# Nanobody substitutions at the surface of a Lysobacter DUF2894 protein

The nanobody covered a patch of helices and loops on the DUF2894 domain-containing protein of Lysobacter pythonis, where hydrophobic side chains lay alongside a glutamate-rich stretch. All structures and binding effects here were computed rather than measured, and may be mistaken.

Target sequence: MAVDPPGPTSQLLAALRGEMVRKVERTGNPRKAGKARTVALGHDRQALRNELTEIARQADLADEGSQRMARRRMVRAMLLWEFGPELREHAEWRPMLEAITQALEGSPLHLAAFSLLIDKLRKQD

Starting nanobody: QVQLVESGGGVVQAGGSLRLSCAASGSISSILSMAWYRQAPGNVRRLVAAISRGGYHTNYEDSVRGRFTISRDNAENTVSLQMNSLKPEDTAIYYCNVRFFDIASAAFGESWGQGTQVTVSS

Co-folded model of the target and the binder:
């Protein structure tokens, strides 16, 4: 099976994971054991893609407020996919969502990844 | 910081059962998900089972589906793995894993236990 190059969704998910890595050291050395680690809860990638597509189609590309909302909704969808929908019941859910969204928006590379994702998803029939 | 202590490993005959437990301590209110991984000699560490913070969403490696059950006890901040119908290919070191968000540093994190050996004899 051919392995597709990472798409914009995968790039944003990797960025989320990159914000995690710097704090924590582990026994068992996950890097040493290779990278054949499956995503724990978020394995239905088509469902995530469908939701991101709807968000992208609803965005008004001429309105910065609409684009900010789309990015926040995309981060929300990625987090709920990654950790399960009951994450919304976490007491710190809203601060977490806001902090992560703002961190990604503060990076020109990640802003470009959002724009590319929106463009790609809007082009697909 | 979240610290993890596994227990319940051991030696068992094929067809037998074991129950692994993992107790979390420290900044446990920040935990987002918990999981068990395993690593057989010469192989990469692989997901066995994962469970969401609320306990309602689980994921299992195909080879253990129907035989293993992951569960979470919110009151004791533990995750357990009930392993039934054990096979020699289940022999591995089993590691507890948590993923968390540390609001003070505004960052995600991950913690692993030290591992517990499970050996299934023919």
């Amino acid at each position: 099976m051919a392995v597709d190059p990472p798409g914009p969704t995968s790039q944003l998910l990797a960025a989320l994971r990159g914000e995690m890595v710097r704090k924590v050291e582990r026994t068992g050395n996950p890097r040493k054991a290779g990278k054949a680690r499956t995503v724990a809860l978020g394995h239905d990638r088509q469902a995530l893609r469908n939701e991101l597509t709807e968000i992208a189609r609803q965005a008004d590309l001429a309105d910065e407020g609409s684009q900010r909302m789309a990015r926040r909704r995309m981060v929300r969808a990625m987090l709920l996919w990654e950790f399960g929908p009951e994450l919304r019941e976490h007491a710190e859910w809203r601060p977490m969502l806001e902090a992560i969204t703002q961190a990604l928006e503060g990076s020109p590379l990640h802003l470009a990844a959002f724009s590319l994702l929106i463009d790609k998803l809007r082009k697909q029939d | 910081q979240v610290q993890l202590v596994e227990s319940g490993g051991g030696v068992v005959q094929a067809g037998g059962s074991l129950r692994l437990s993992c107790a979390a301590s420290g900044s446990i209110s920040s935990i987002l998900s918990m999981a068990w991984y395993r690593q057989a000699p010469g192989n990469v560490r692989r997901l066995v089972a994962a469970i969401s913070r609320g306990g309602y969403h689980t994921n299992y490696e195909d080879s253990v589906r129907g035989r293993f059950t992951i569960s979470r006890d919110n009151a004791e901040n533990t995750v357990s793995l009930q392993m039934n119908s054990l096979k020699p290919e289940d022999t591995a070191i089993y590691y507890c894993n948590v993923r968390f968000f540390d609001i003070a540093s505004a960052a995600f994190g991950e913690s692993w236990g030290q591992g517990t050996q499970v050996t299934v004899s023919s």

At the start, binder Leu32, Phe101 and Phe108 together covered target Phe83, Met96 and Ile100. CDR2 hydrogen-bonded to target Glu86 through Ser52, His57 and the backbone of Tyr56, and to the backbone of target Ala40 through Asn59. This design served as the first running best.

## F101Q + S105L

In the prediction, F101Q + S105L appeared to compromise binding severely. In CDR3, Phe101 had rested on target Met96 and Ile100, while Ser105 only grazed target Lys23. The mutant could not be placed reliably and was dropped. A polar amide probably made a poor replacement for a ring on that greasy surface, though the leucine may have contributed.

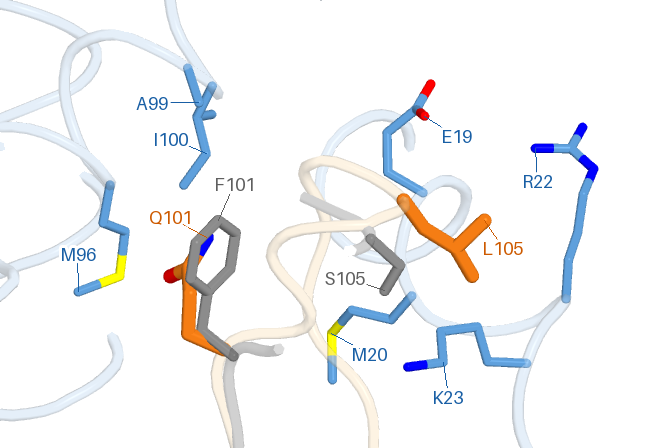
F101Q + S105L laid onto the earlier pose near target Lys23, Met96 and Ile100, with old side chains gray, new ones orange and target residues blue. Throughout, dashed lines are the polar contacts of just the one model drawn; only those that persist from model to model count as bonds in the text.

## S33W + T58I

The model suggested that S33W + T58I left affinity far lower than before. Ser33 in CDR1 had lightly touched target Leu41 and Phe83, and Thr58 in CDR2 had brushed the same leucine. No dependable binding geometry emerged, but tryptophan may have been too large for the serine's space. Neither substitution was kept.

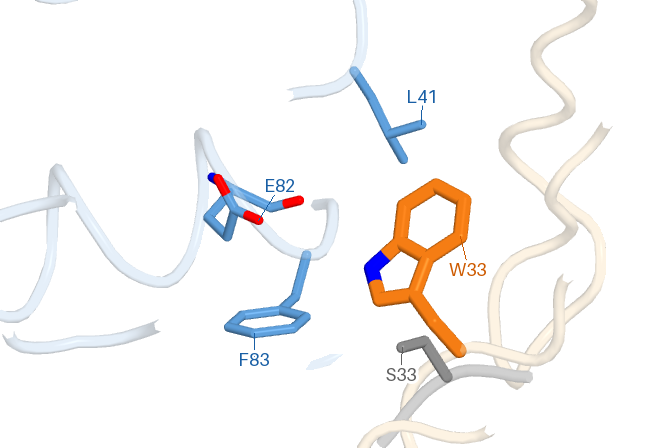
S33W beside target Leu41, Glu82 and Phe83.

## I103R + E110P

Compared with the running best, the binder carrying I103R + E110P showed a large loss of predicted affinity. In CDR3, Ile103 had leaned on target Pro95, and Glu110 had formed a salt bridge with target Arg37. The new contacts were uncertain. Proline could not supply that bridge and may have distorted the loop, while arginine put a charge at a nonpolar contact. The pair was discarded.

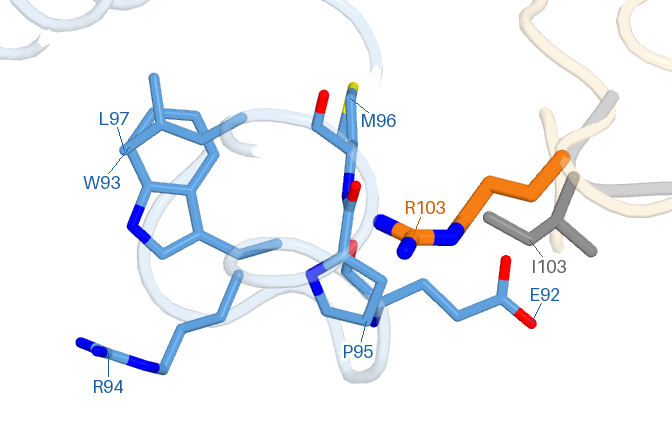
I103R overlaid on the earlier pose, near target Glu92, Pro95 and Met96.

## G54T + H57Y

Logged G54T + H57Y. Predicted affinity for the target: worsened. In CDR2, Gly54 had sat at the edge of target Glu86, while His57 hydrogen-bonded to that glutamate and lay against target Pro85. The mutant had no trustworthy pose and was set aside. A branched residue in place of glycine may have strained the loop, but this comparison could not separate the two substitutions.

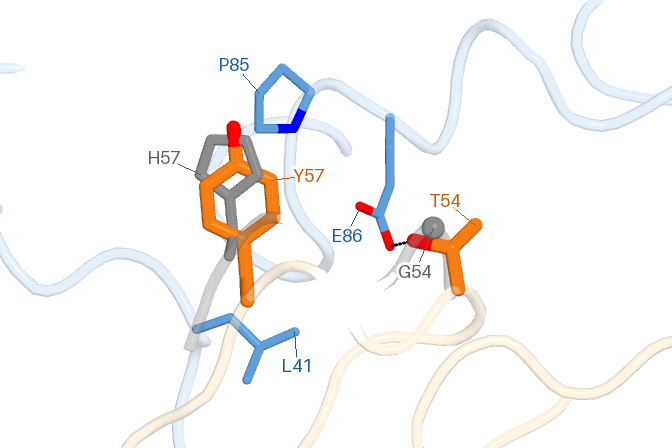
G54T + H57Y with target Leu41, Pro85 and Glu86.

## S52F + N59Y

So, S52F + N59Y versus the running best: the mutant was predicted to bind far more weakly. Binder Ser52 had hydrogen-bonded to target Glu86, and binder Asn59 had bonded to the target's Ala40 backbone while touching its His43. With no settled pose to inspect, the likely explanation was that two large rings disrupted close polar contacts in CDR2. The starting design stayed.

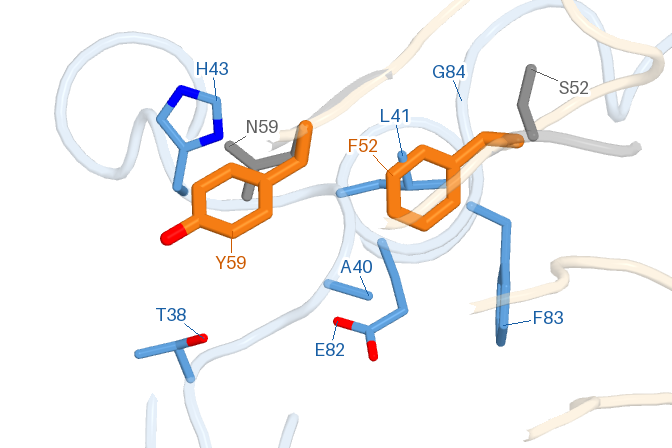
S52F + N59Y laid onto the earlier pose, near target Ala40, His43 and Phe83.

## S29T + F108R

As modelled, S29T + F108R appeared to weaken binding greatly. Ser29 in CDR1 had made a backbone hydrogen bond to target His90, which threonine could in principle preserve. Phe108 in CDR3 had nestled among target Met20, Phe83 and Ile100, so burying a charge there seemed the likelier problem, although the mutant's placement was unresolved. It was not carried forward.

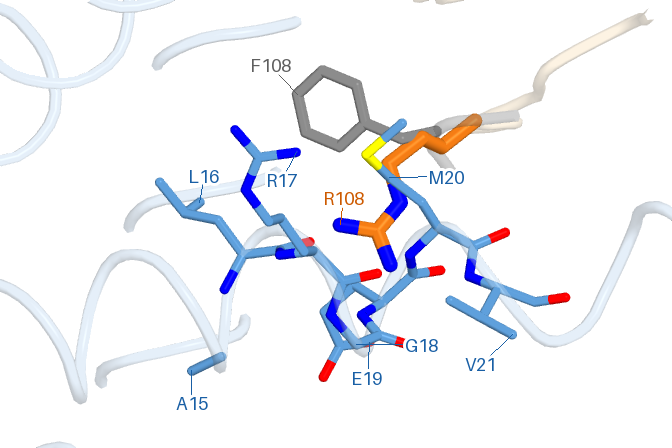
F108R overlaid on the earlier pose, beside the target stretch from Ala15 to Val21.

## N59T + N97E

The model suggested that N59T + N97E left affinity much lower than before, and it offered no credible complex. Threonine may have been too short to reproduce the bond from binder Asn59 to the target's Ala40 backbone. Asn97 in CDR3 had only skimmed target Arg37, and any attraction that glutamate added there did not rescue the pair. Both were dropped.

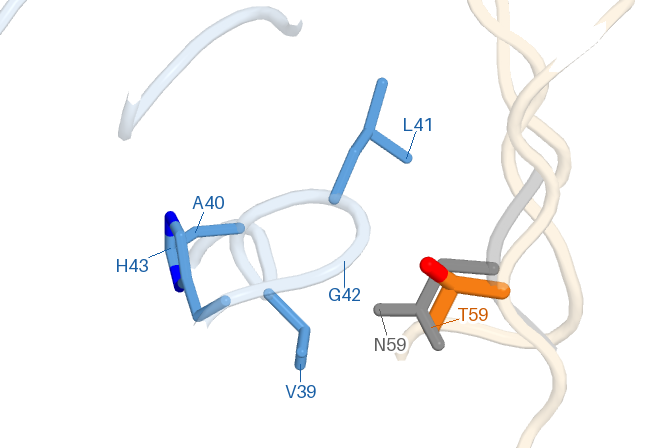
N59T beside target Val39, Ala40, Leu41 and His43.

## S33Y + N59I

Against the running best, the binder carrying S33Y + N59I showed a steep loss of computed affinity. Tyrosine added bulk where binder Ser33 had just reached target Leu41 and Phe83. Isoleucine removed the amide with which binder Asn59 had bonded to the target backbone. Either could explain why no clear binding mode was found, and the starting design remained the running best.

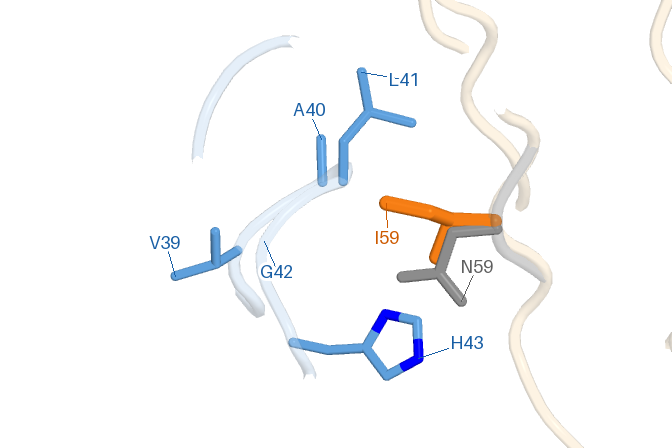
N59I laid onto the earlier pose, near target Val39, Ala40 and His43.

## I31T + A50M

Logged I31T + A50M. Expected affinity for the target: much worsened. Ile31 in CDR1 had made no lasting contact, whereas Ala50 in CDR2 had fitted against target Ala40 and Leu41. Methionine may have crowded that target loop, though the pose was too uncertain to confirm it and an effect on CDR1 shape remained possible. The mutant was discarded.

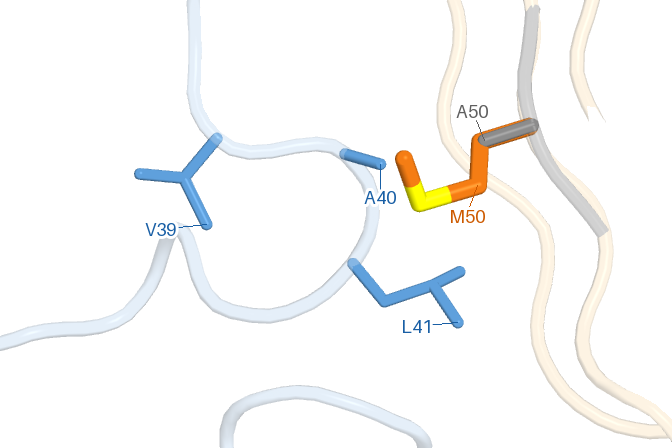
A50M overlaid on the earlier pose, with target Val39, Ala40 and Leu41.

## H57Y + A106K

So, H57Y + A106K versus the running best: the mutant was predicted to bind more tightly. Binder Tyr57 gave up the histidine's hydrogen bond and instead lay against both target Pro85 and Glu86. In CDR3, where Ala106 had lacked a steady partner, lysine reached target Ala99 and hydrogen-bonded to target Gln102.

Elsewhere, binder Arg99 gained contact with target Arg17, and binder Phe101 with target Ala99, while binder Ala50 and Phe108 lost target Leu41 and Met20, respectively. The longer reach of either new side chain may have helped. Since tyrosine was accommodated here, G54T became the likelier cause of the earlier G54T + H57Y loss. This mutant became the running best.

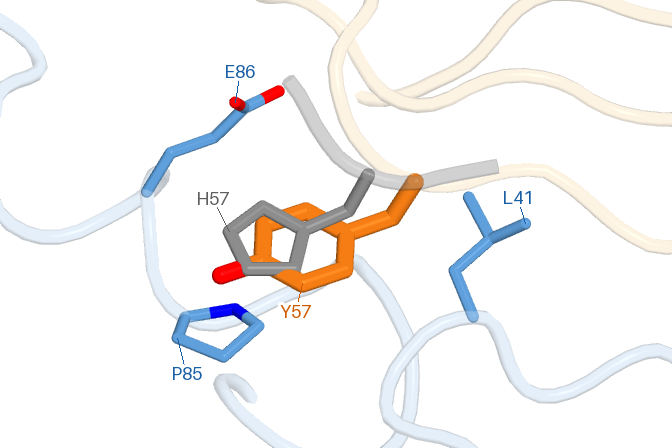
H57Y with target Leu41, Pro85 and Glu86.

## S29K + L32S

By the calculation, S29K + L32S appeared to compromise binding badly. In CDR1, Leu32 had spanned target Phe83 and Met96, and the Ser29 backbone had bonded to target His90. The mutant's contacts could not be assigned. Serine was probably too small and polar to cover the hydrophobic patch, though the lysine was not tested alone. Neither was retained.

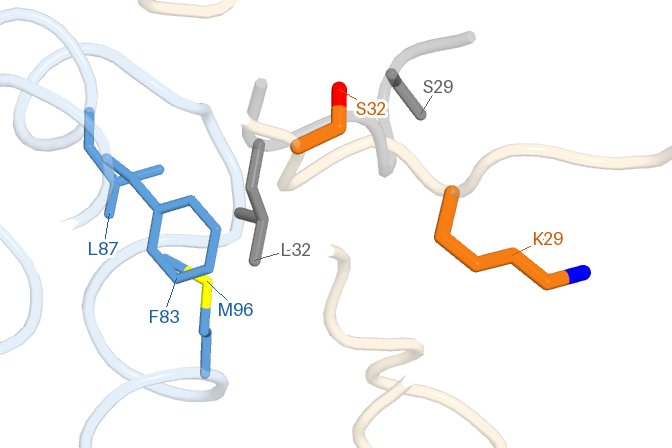
S29K + L32S with target Phe83, Leu87 and Met96.

## S33A + R99K + F108L

The model suggested that S33A + R99K + F108L left affinity higher than before. Binder Ala33 sat against target Phe83, as the serine had in the running best. In CDR3, Lys99 also kept that contact and added target Val39, giving up the arginine's contact with target Arg17 and its salt bridge to target Glu82. Binder Leu108 held target Phe83 and Ile100, exchanging target Leu16 and Gly18 for Pro8.

The pose shifted as well. Binder Ala50 regained target Leu41, and binder Asn59 bonded to the backbone of target Val39. Binder Ser29, Tyr37 and Tyr56 lost their holds on target His90, Ala36 and Glu86, respectively. Three smaller side chains may together have allowed a closer fit around target Phe83. All three entered the running best.

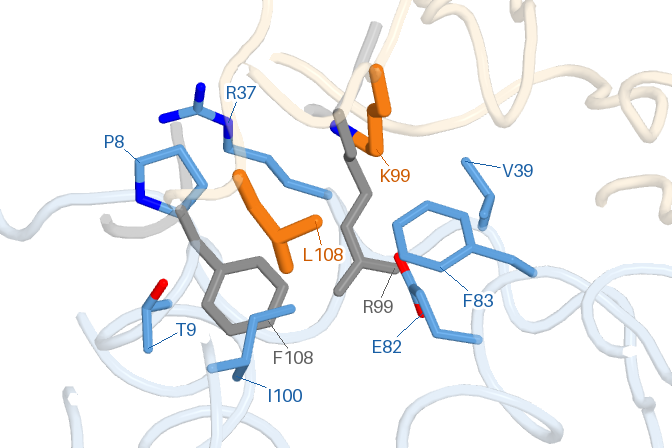
R99K + F108L among target Pro8, Val39, Glu82, Phe83 and Ile100.

## R53F + Y56R

Compared with the running best, the binder carrying R53F + Y56R showed a gain in predicted affinity. In CDR2, Arg53 had rested on target His90 alone, whereas phenylalanine spread across target Glu86, Glu89 and His90. Binder Tyr56 had scarcely met target Glu86, but arginine lay along it and formed salt bridges with both glutamates. The backbone of binder Ile31 also gained a hydrogen bond to target His90.

The loop's net charge was unchanged, so the benefit plausibly came from better placement of the charge and the ring. This mutant became the running best.

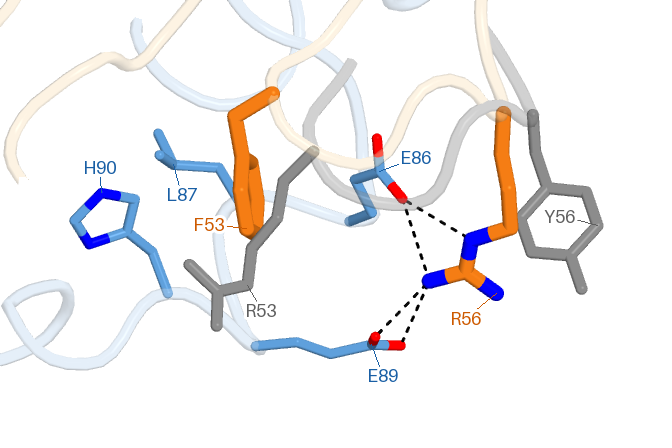
R53F + Y56R beside target Glu86, Leu87, Glu89 and His90.

## G55F + F100Y + E110R

Logged G55F + F100Y + E110R. Computed affinity for the target: sharply worsened. Binder Gly55 had bordered target Glu86, binder Phe100 had no consistent contact, and binder Glu110 by then only brushed target Val21, Glu25 and Arg37. These faint contacts did not explain the loss, and the mutant gave no reliable pose. Strain in CDR2 or repulsion from target Arg37 was possible. All three were dropped.

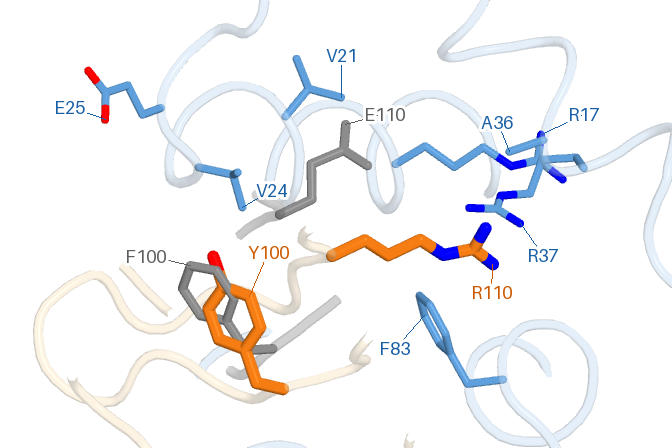
F100Y + E110R with target Arg17, Val21, Glu25 and Arg37.

## G55L + L108S

So, G55L + L108S versus the running best: the mutant was expected to bind far more weakly. In the running best, Leu108 had been tucked against target Met20, Phe83 and Ile100, while binder Gly55 hardly reached target Glu86. No convincing complex was obtained. Serine probably left the hydrophobic cluster uncovered, and leucine may have restricted a turn that relied on glycine. The running best was unchanged.

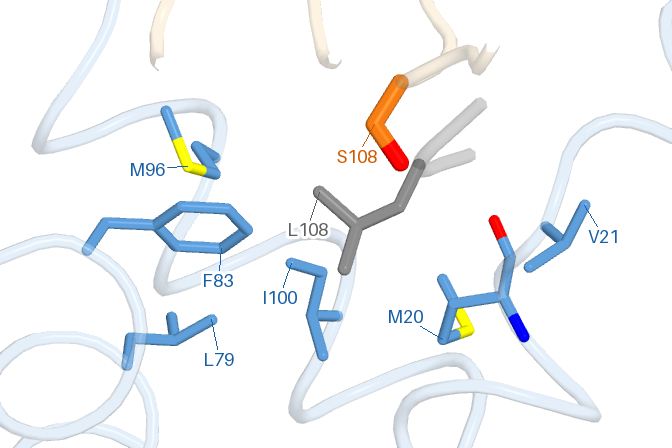
L108S laid onto the earlier pose, among target Met20, Leu79, Phe83 and Ile100.

## The resulting design and what the target favored

The best design overall came from the R53F + Y56R step and carried S33A + R53F + Y56R + H57Y + R99K + A106K + F108L. It was predicted to bind far better than the starting nanobody, with a confidently modelled interface.

Final nanobody: QVQLVESGGGVVQAGGSLRLSCAASGSISSILAMAWYRQAPGNVRRLVAAISFGGRYTNYEDSVRGRFTISRDNAENTVSLQMNSLKPEDTAIYYCNVKFFDIASKALGESWGQGTQVTVSS

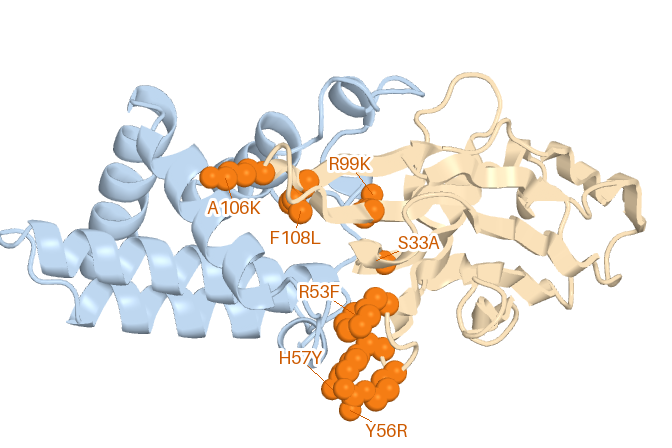
The whole final complex, with the target pale blue, the binder pale orange and side chains that differ from the start as orange spheres.

The predictions favored hydrophobic cover for target Phe83, Met96 and Ile100, supplied by binder Leu32, Phe101 and a leucine or phenylalanine at 108. Around that core they favored small residues at binder positions 33 and 50, and lysines at 99 and 106 that lay against nonpolar target side chains. Facing target Glu86 and Glu89, the preferred CDR2 combined a hydrogen bond from Ser52, a positive charge at 56 and aromatic rings at 53 and 57. Binder Asn59 supplied an amide for the backbone of the neighboring target loop.

Because substitutions always came in groups, preferences at single positions remained inferences. Within that limit, the predictions argued against polar or charged residues at binder positions 32, 101 and 108, bulk at 33, 50 and 52, and replacement of binder Gly54, Gly55, Asn59 or Glu110.